Side-chain swaps in a nanobody against a cupin protein

A phenylalanine on a loop of the target touches three hydrophobic side chains of the binder at once, with an arginine, a lysine and a glutamate offering polar contacts nearby. The target is a quercetin dioxygenase-like cupin family protein from Pseudomonadota, and the binder is a nanobody. Every structure here is predicted, and every verdict on binding is computed from those structures rather than measured.

Target sequence: MDREAFTESLTKDGFPEAVVTRKEPNVTMAVHTHPFEAKALILEGELHIVCGDEERLYQVGDVFHLAANKPHSERYGPNGVTYLVGRKE

Starting nanobody: EVQLVESGGGVVQPGGSLRLSCAASGFTVNDVWAYWYRQAAGIERELIARIGRSGKIKYVDSVKGRFTISRDNSENTMYLQMNSLRAEDTGLYYCAAFILLDGGLSGAKYWGQGTLVTVSS

Computed backbone of the complex, before any changes:
């Protein structure tokens, strides 16, 4: 999905704004939650997300979608990851 | 340094009212997700009220219509107005905040030390 189409989809789905965020290479975030629904487009690098027993790899052009309060862990690839993320309450 | 300090707990009769305060430092109360929890003896801490960064409010059914969560940016303080108190409302009341550490998904939840509410005849 390209960036413009993704941004339009966020607006249509009621996400108020999106922010570009960069994460350092090879960092692991232990299992945690956040109190908002998150939807993000991968712009650079790679992101691994583990929810329960499922692990998924997200690469450039992929979209990930996390429900509010969903337990998950994150691992950033060897070149880090940059993503455009929307947060909805 | 992030701090949350509860106050306003005490002993009250059934049907009475109390207003709990949660004074915040190290962050702005309107920029976070704010919560009130309670913990009765021998029971796990229970979320009872939430006010989101957007101002969206949620309550658990047991307090709906009786408790009101709010915040005052000028005092940098969060509140829980508790009306029509019942014996089962007795417990230690905690405020909490989820604070974003960056512009993405990274954040942390911070807790106060709690204030005791006792509802008894």

Residues are numbered sequentially along each chain, not by an antibody scheme. The phenylalanine is target F36, and its starting partners are binder W33 in the first binding loop, CDR1, and binder L100 and L105 in CDR3. CDR3 also reaches target K23 and R87, while CDR2 meets target E89. Each variant is made from, and compared with, the best design so far, called the parent. All swaps are in the binder.

1. The F98L, L105M variant shows far poorer predicted binding. In the parent, binder F98 rests on target H34 and P35, and binder L105 lies against target F36, A38, F64 and V85. The variant cannot be placed reliably on the target, so its contacts are unknown. Two hydrophobic contact points change together, and this comparison cannot separate their effects.

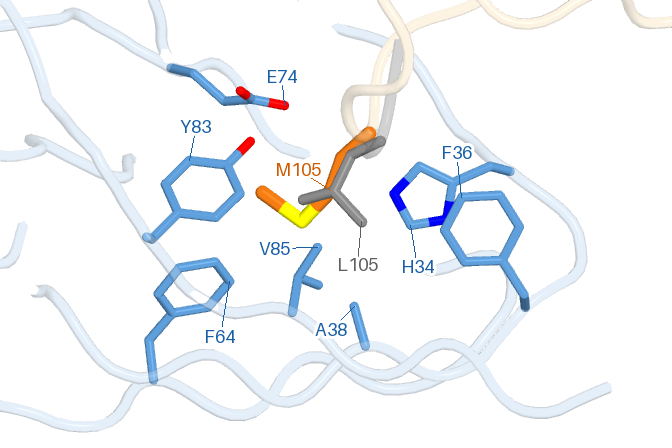
L105M near target F36, A38, F64 and V85, with the old side chain gray, the new one orange and target residues blue. Only one of the repeated predictions is pictured each time, with dashes for its possible hydrogen bonds; some don't hold up in repeat predictions, and the text doesn't count them.

2. The F98W, K109E variant's predicted affinity is roughly maintained. Tryptophan keeps the contacts with target H34 and P35 and extends to F36, while binder position 109 makes no lasting contact with either charge. There appears to be room for a larger aromatic ring at 98, but without a clear gain the parent stays.

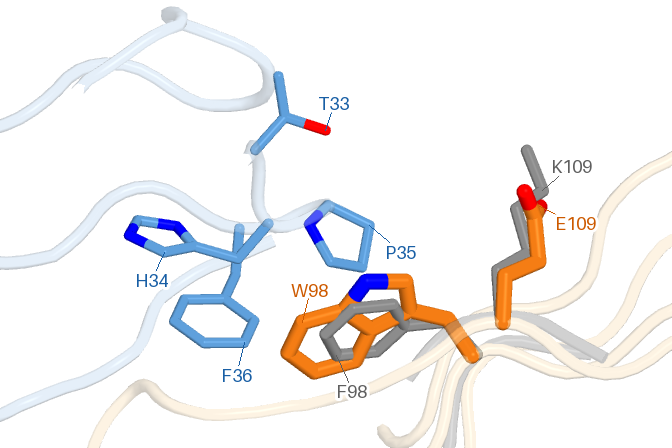
F98W and K109E, shown with target T33, H34, P35 and F36.

3. Against the parent, the G103S, G104A variant roughly ties on computed affinity. Binder position 103 loses its backbone hydrogen bond to target R87. Alanine at 104 keeps its own bond to R87 and trades the one to target T21 for packing on that residue. Small side chains seem tolerated here, though neither swap is kept.

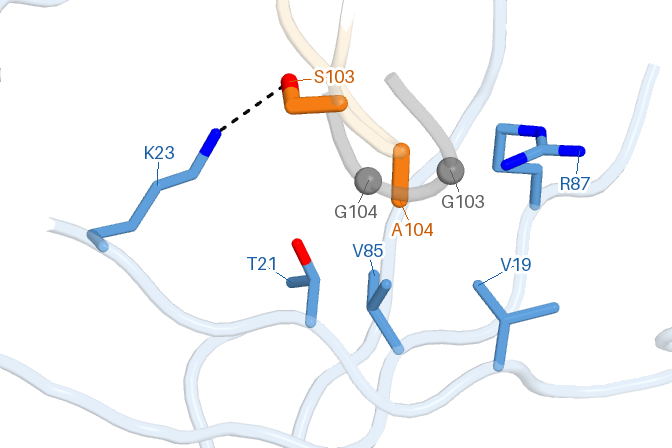
G103S and G104A beside target V19, T21, K23 and R87.

4. The S54D, L105V variant marks a large regression in predicted binding. Parent S54 hydrogen-bonds to target E89, and L105 covers the hydrophobic patch around target F64, but no dependable complex emerges for the variant. Aspartate may repel the glutamate, valine may be too short for the patch, or both.

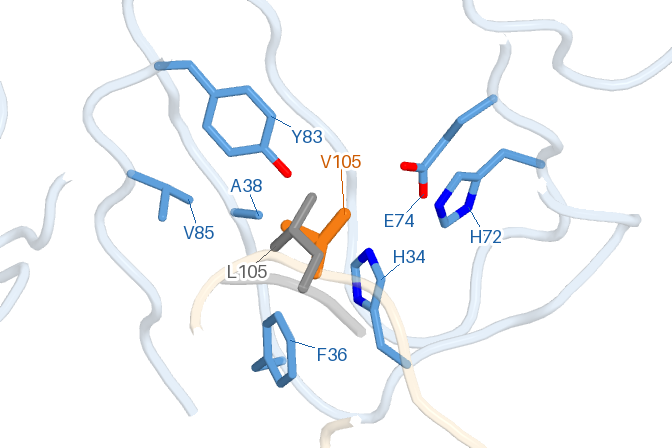
L105V among target F36, A38, Y83 and V85.

5. G103D is a probable improvement in modelled binding. Aspartate makes the same backbone hydrogen bond to target R87 that glycine does, so this contact does not explain the gain. A negative charge near the arginine may help, although no salt bridge appears. G103D is carried forward into the new parent.

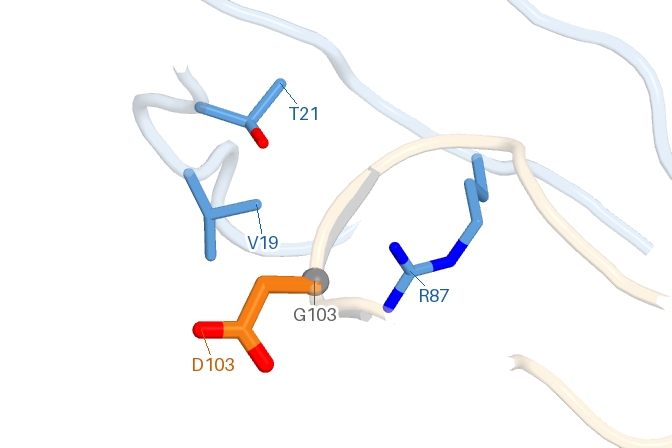
G103D with target V19, T21 and R87.

6. The I57T, L105F variant shows poorer predicted binding. In the current parent, binder L105 touches target Y83 and R87 as well as its earlier partners. Phenylalanine gives up target V85 and R87 and reaches H34, H72 and E74, suggesting that the ring is displaced toward more polar surroundings. Binder D103 gains a backbone bond to target T21, while binder S106 loses its bond to target K23. Position 57 has no stable contact before or after, but an indirect effect remains possible.

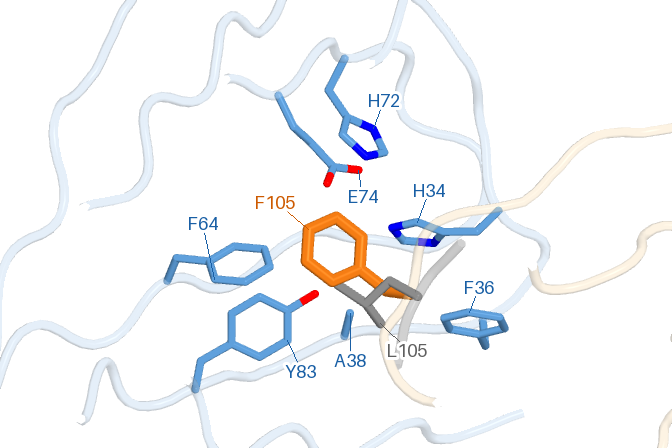
L105F among target H34, F36, F64, H72 and E74.

7. The L100T variant's predicted affinity decreases sharply. The parent's leucine lies against target F36 and R87, whereas the variant finds no convincing placement. Threonine is shorter and more polar, and probably cannot supply the nonpolar surface that spans these two target side chains.

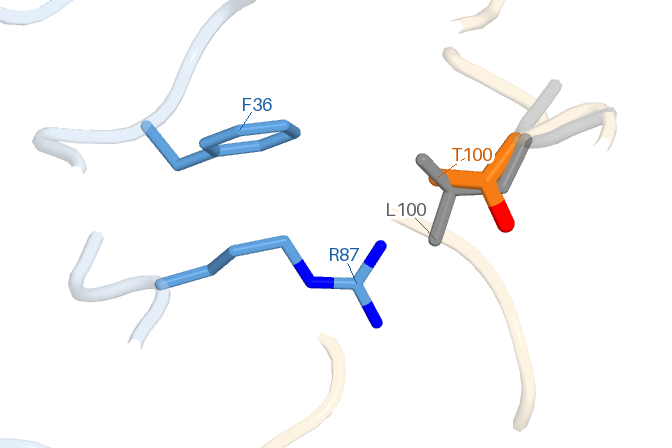
L100T beside target F36 and R87.

8. Against the parent, the R53S variant loses on computed affinity. Binder R53 sits near the like charge of target R87 and makes a backbone hydrogen bond to target E89. Serine removes the apparent repulsion, keeps that bond and adds another to E89, while binder S54 gains packing there. These contacts do not account for the loss, a reminder that a tidier-looking interface need not rank higher.

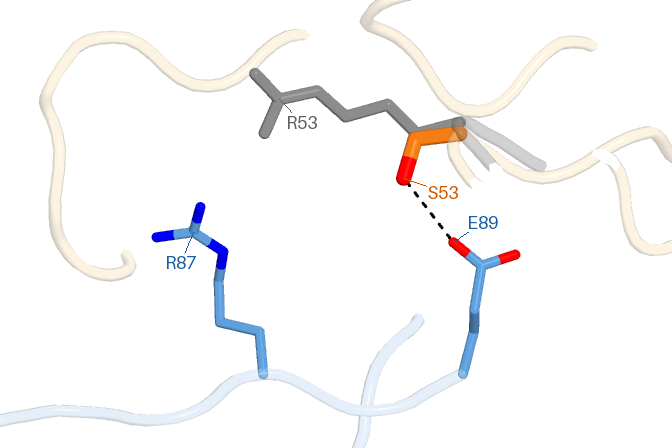
R53S beside target R87 and E89.

9. The R53E, D102E variant is a large step backward in predicted binding. It yields no trustworthy arrangement, although glutamate at 53 might be expected to attract target R87. Parent D102 forms a salt bridge with target K23, and a longer acid could misalign that pair. Losing the binder's arginine could also contribute.

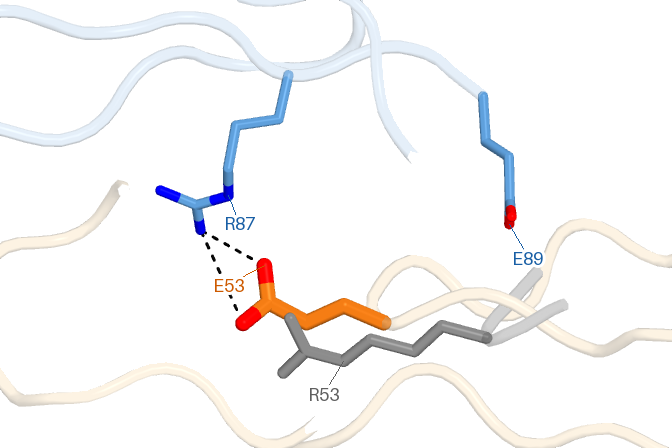
R53E with target R87 and E89.

10. S54D with G104L is a probable severe impairment of modelled binding. In the parent, S54 hydrogen-bonds to target E89 and the G104 backbone to target R87; the variant's position is too uncertain to read. Aspartate again brings a like charge toward E89, and leucine may overcrowd a stretch of loop that accepts alanine. Neither effect is isolated.

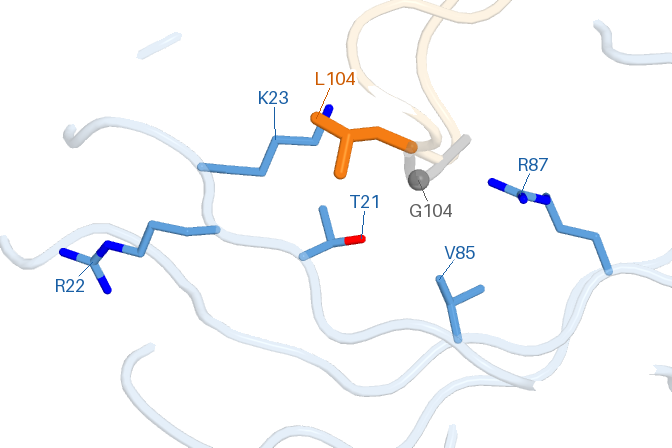
G104L among target T21, K23, V85 and R87.

11. The D31M, L105M variant shows essentially unchanged predicted binding. Binder position 31 has no persistent contact in either form. Methionine at 105 retains leucine's contacts with target F36, A38, F64, Y83 and V85, losing only R87. This apparent tolerance makes F98L the likelier cause of the loss in variant 1, although the parents differ. Neither swap is kept.

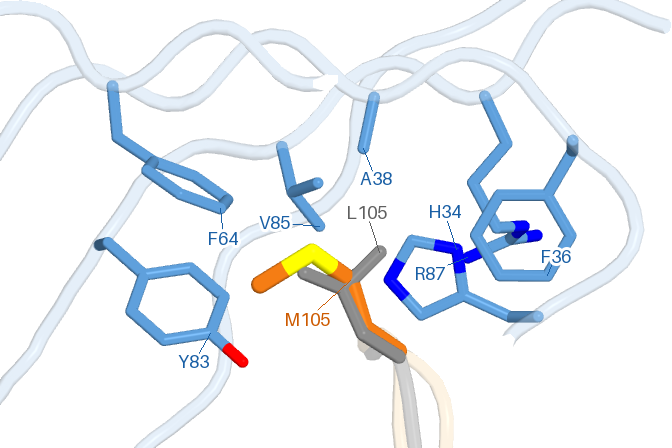
L105M among target F36, A38, F64, Y83 and V85.

12. The S54R variant's predicted affinity decreases. Arginine keeps the backbone bond to target E89 and leans on target P16 and E89, but the serine's side-chain hydrogen bond is gone. A small, well-placed hydroxyl seems to suit this glutamate better than a long side chain of opposite charge, which forms no salt bridge here.

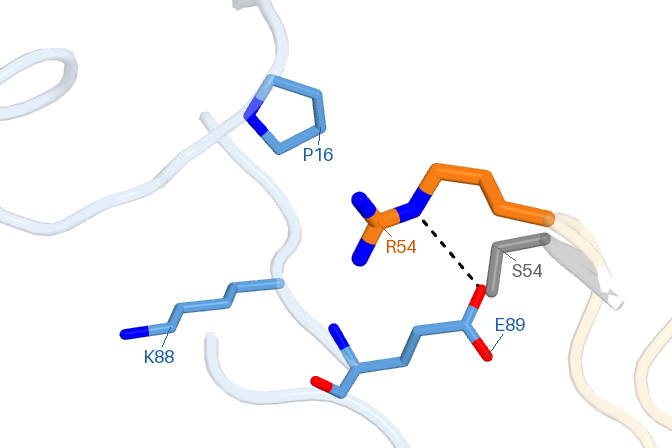
S54R near target P16, K88 and E89.

13. Against the parent, the G52T, L105M variant wins on computed affinity. Binder G52 only grazes target E89, whereas threonine both packs against it and hydrogen-bonds to it. Methionine covers the same patch as in variant 11, and binder G104 regains a backbone bond to target T21. The added hold on E89 is a plausible explanation, but G52T is not tested alone. Both swaps enter the parent.

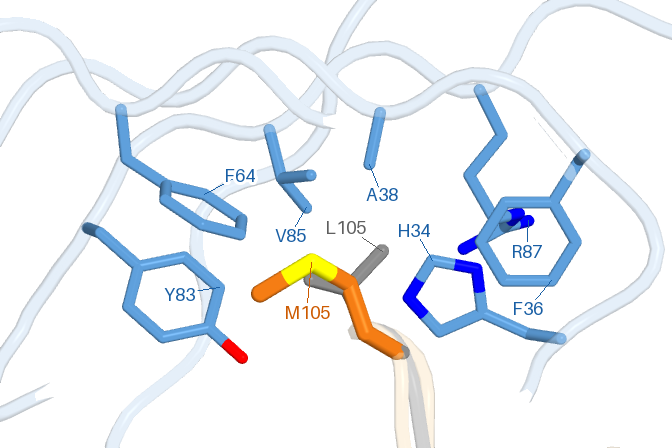
L105M with target F36, F64, Y83, V85 and R87.

14. The F98R variant marks a large regression in predicted binding. The parent's ring lies on target H34 and P35, and with arginine no reliable complex is obtained. Histidine and proline rings often pair well with an aromatic face, for which a flexible, charged side chain is probably a poor substitute.

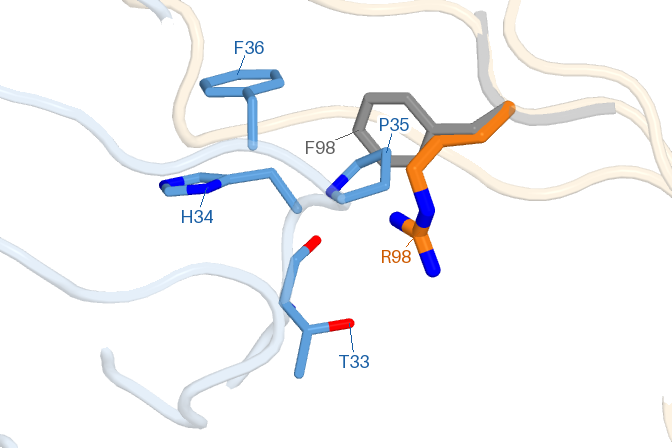
F98R laid onto the parent's pose, with target T33, H34, P35 and F36.

15. W33F with G104M is a probable severe impairment of modelled binding. Binder W33 spans target P35, F36 and E89, and the G104 backbone bonds to target T21 and R87. The variant's contacts cannot be assigned. A smaller ring may cover too little, or bulk at 104 may distort the loop, as suspected in variant 10.

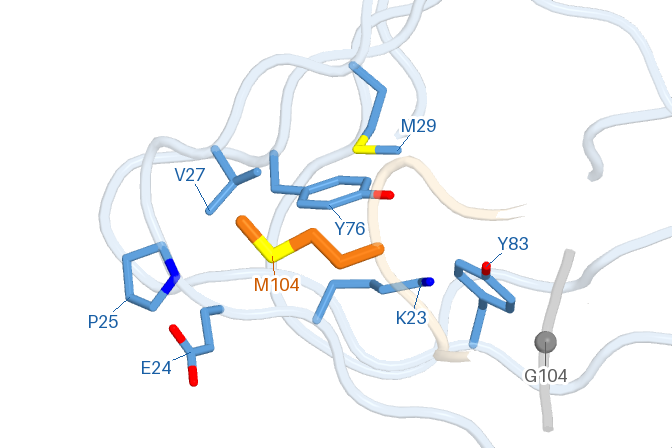
G104M laid onto the parent's pose, with target K23, P25, M29 and Y83.

16. The F98Y, M105I variant shows better predicted binding. Tyrosine keeps target H34 and P35 and adds F36. Isoleucine holds target F36, A38, F64 and V85 and exchanges Y83 for R87, while binder G104 loses its bond to target T21. Tryptophan also reaches F36 in variant 2 without a gain, so that contact alone is a doubtful explanation. The two swaps share the credit and are carried forward.

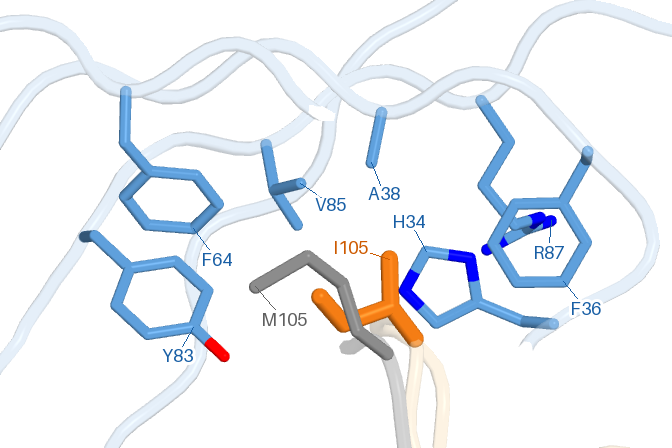
M105I among target F36, A38, F64, V85 and R87.

17. The R53Y, D102E variant's predicted affinity decreases greatly. In the parent, R53 makes a backbone bond to target E89 and D102 pairs with target K23; the variant settles into no clear binding mode. D102E is shared with variant 9, which casts suspicion on it, but both variants also replace R53, and variant 8 suggests that this has its own cost.

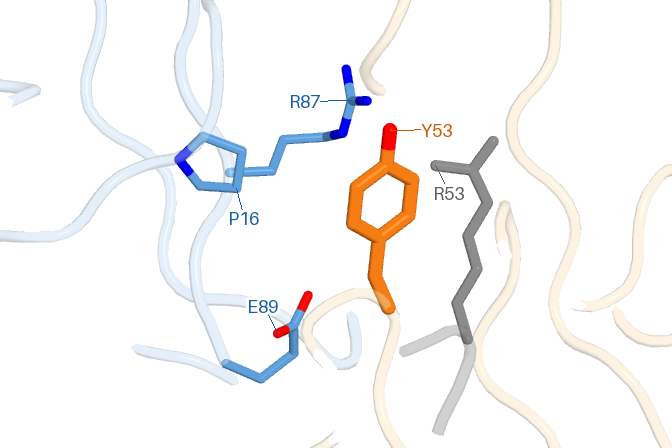
R53Y near target P16, R87 and E89.

The best design is variant 16, whose predicted binding is far better than that of the start and whose interface is modelled with confidence. It differs from the starting nanobody by G52T, F98Y, G103D and L105I.

Final nanobody: EVQLVESGGGVVQPGGSLRLSCAASGFTVNDVWAYWYRQAAGIERELIARITRSGKIKYVDSVKGRFTISRDNSENTMYLQMNSLRAEDTGLYYCAAYILLDDGISGAKYWGQGTLVTVSS

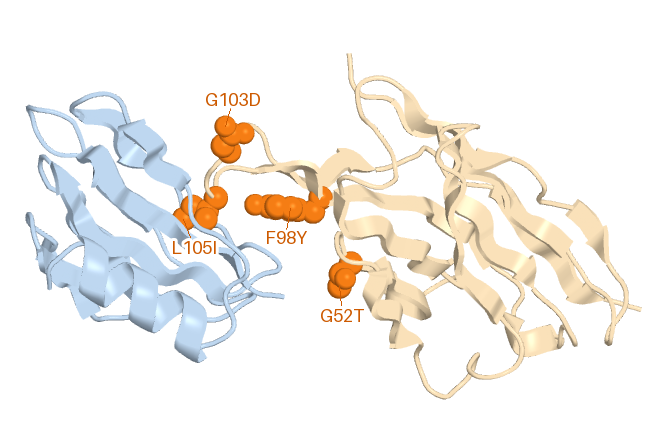
The whole final complex, with the target pale blue, the binder pale orange and side chains that differ from the start as orange spheres.

For this target, the predictions favor a hydrophobic cluster around target F36. The binder supplies it with tryptophan at 33, an aromatic ring at 98 over target H34 and P35, leucine at 100, and a medium-sized nonpolar side chain at 105 against target A38, F64 and V85. Tyrosine at 98 with isoleucine at 105 is the best pairing tried, with leucine and methionine also accommodated at 105.

Around this cluster, the predictions favor threonine at binder 52 and serine at 54 to hydrogen-bond with target E89, with arginine retained between them. Binder D102 and S106 engage target K23, while aspartate at 103 and a small residue at 104 make backbone bonds to target R87.

The clearest swaps to avoid, each predicted to weaken binding by itself, are F98R and L100T, followed by R53S and S54R. Leucine at 98, valine or phenylalanine at 105, aspartate at 54, glutamate or tyrosine at 53, glutamate at 102, a smaller ring at 33 and bulk at 104 are also suspect, though the evidence against them comes only from paired swaps.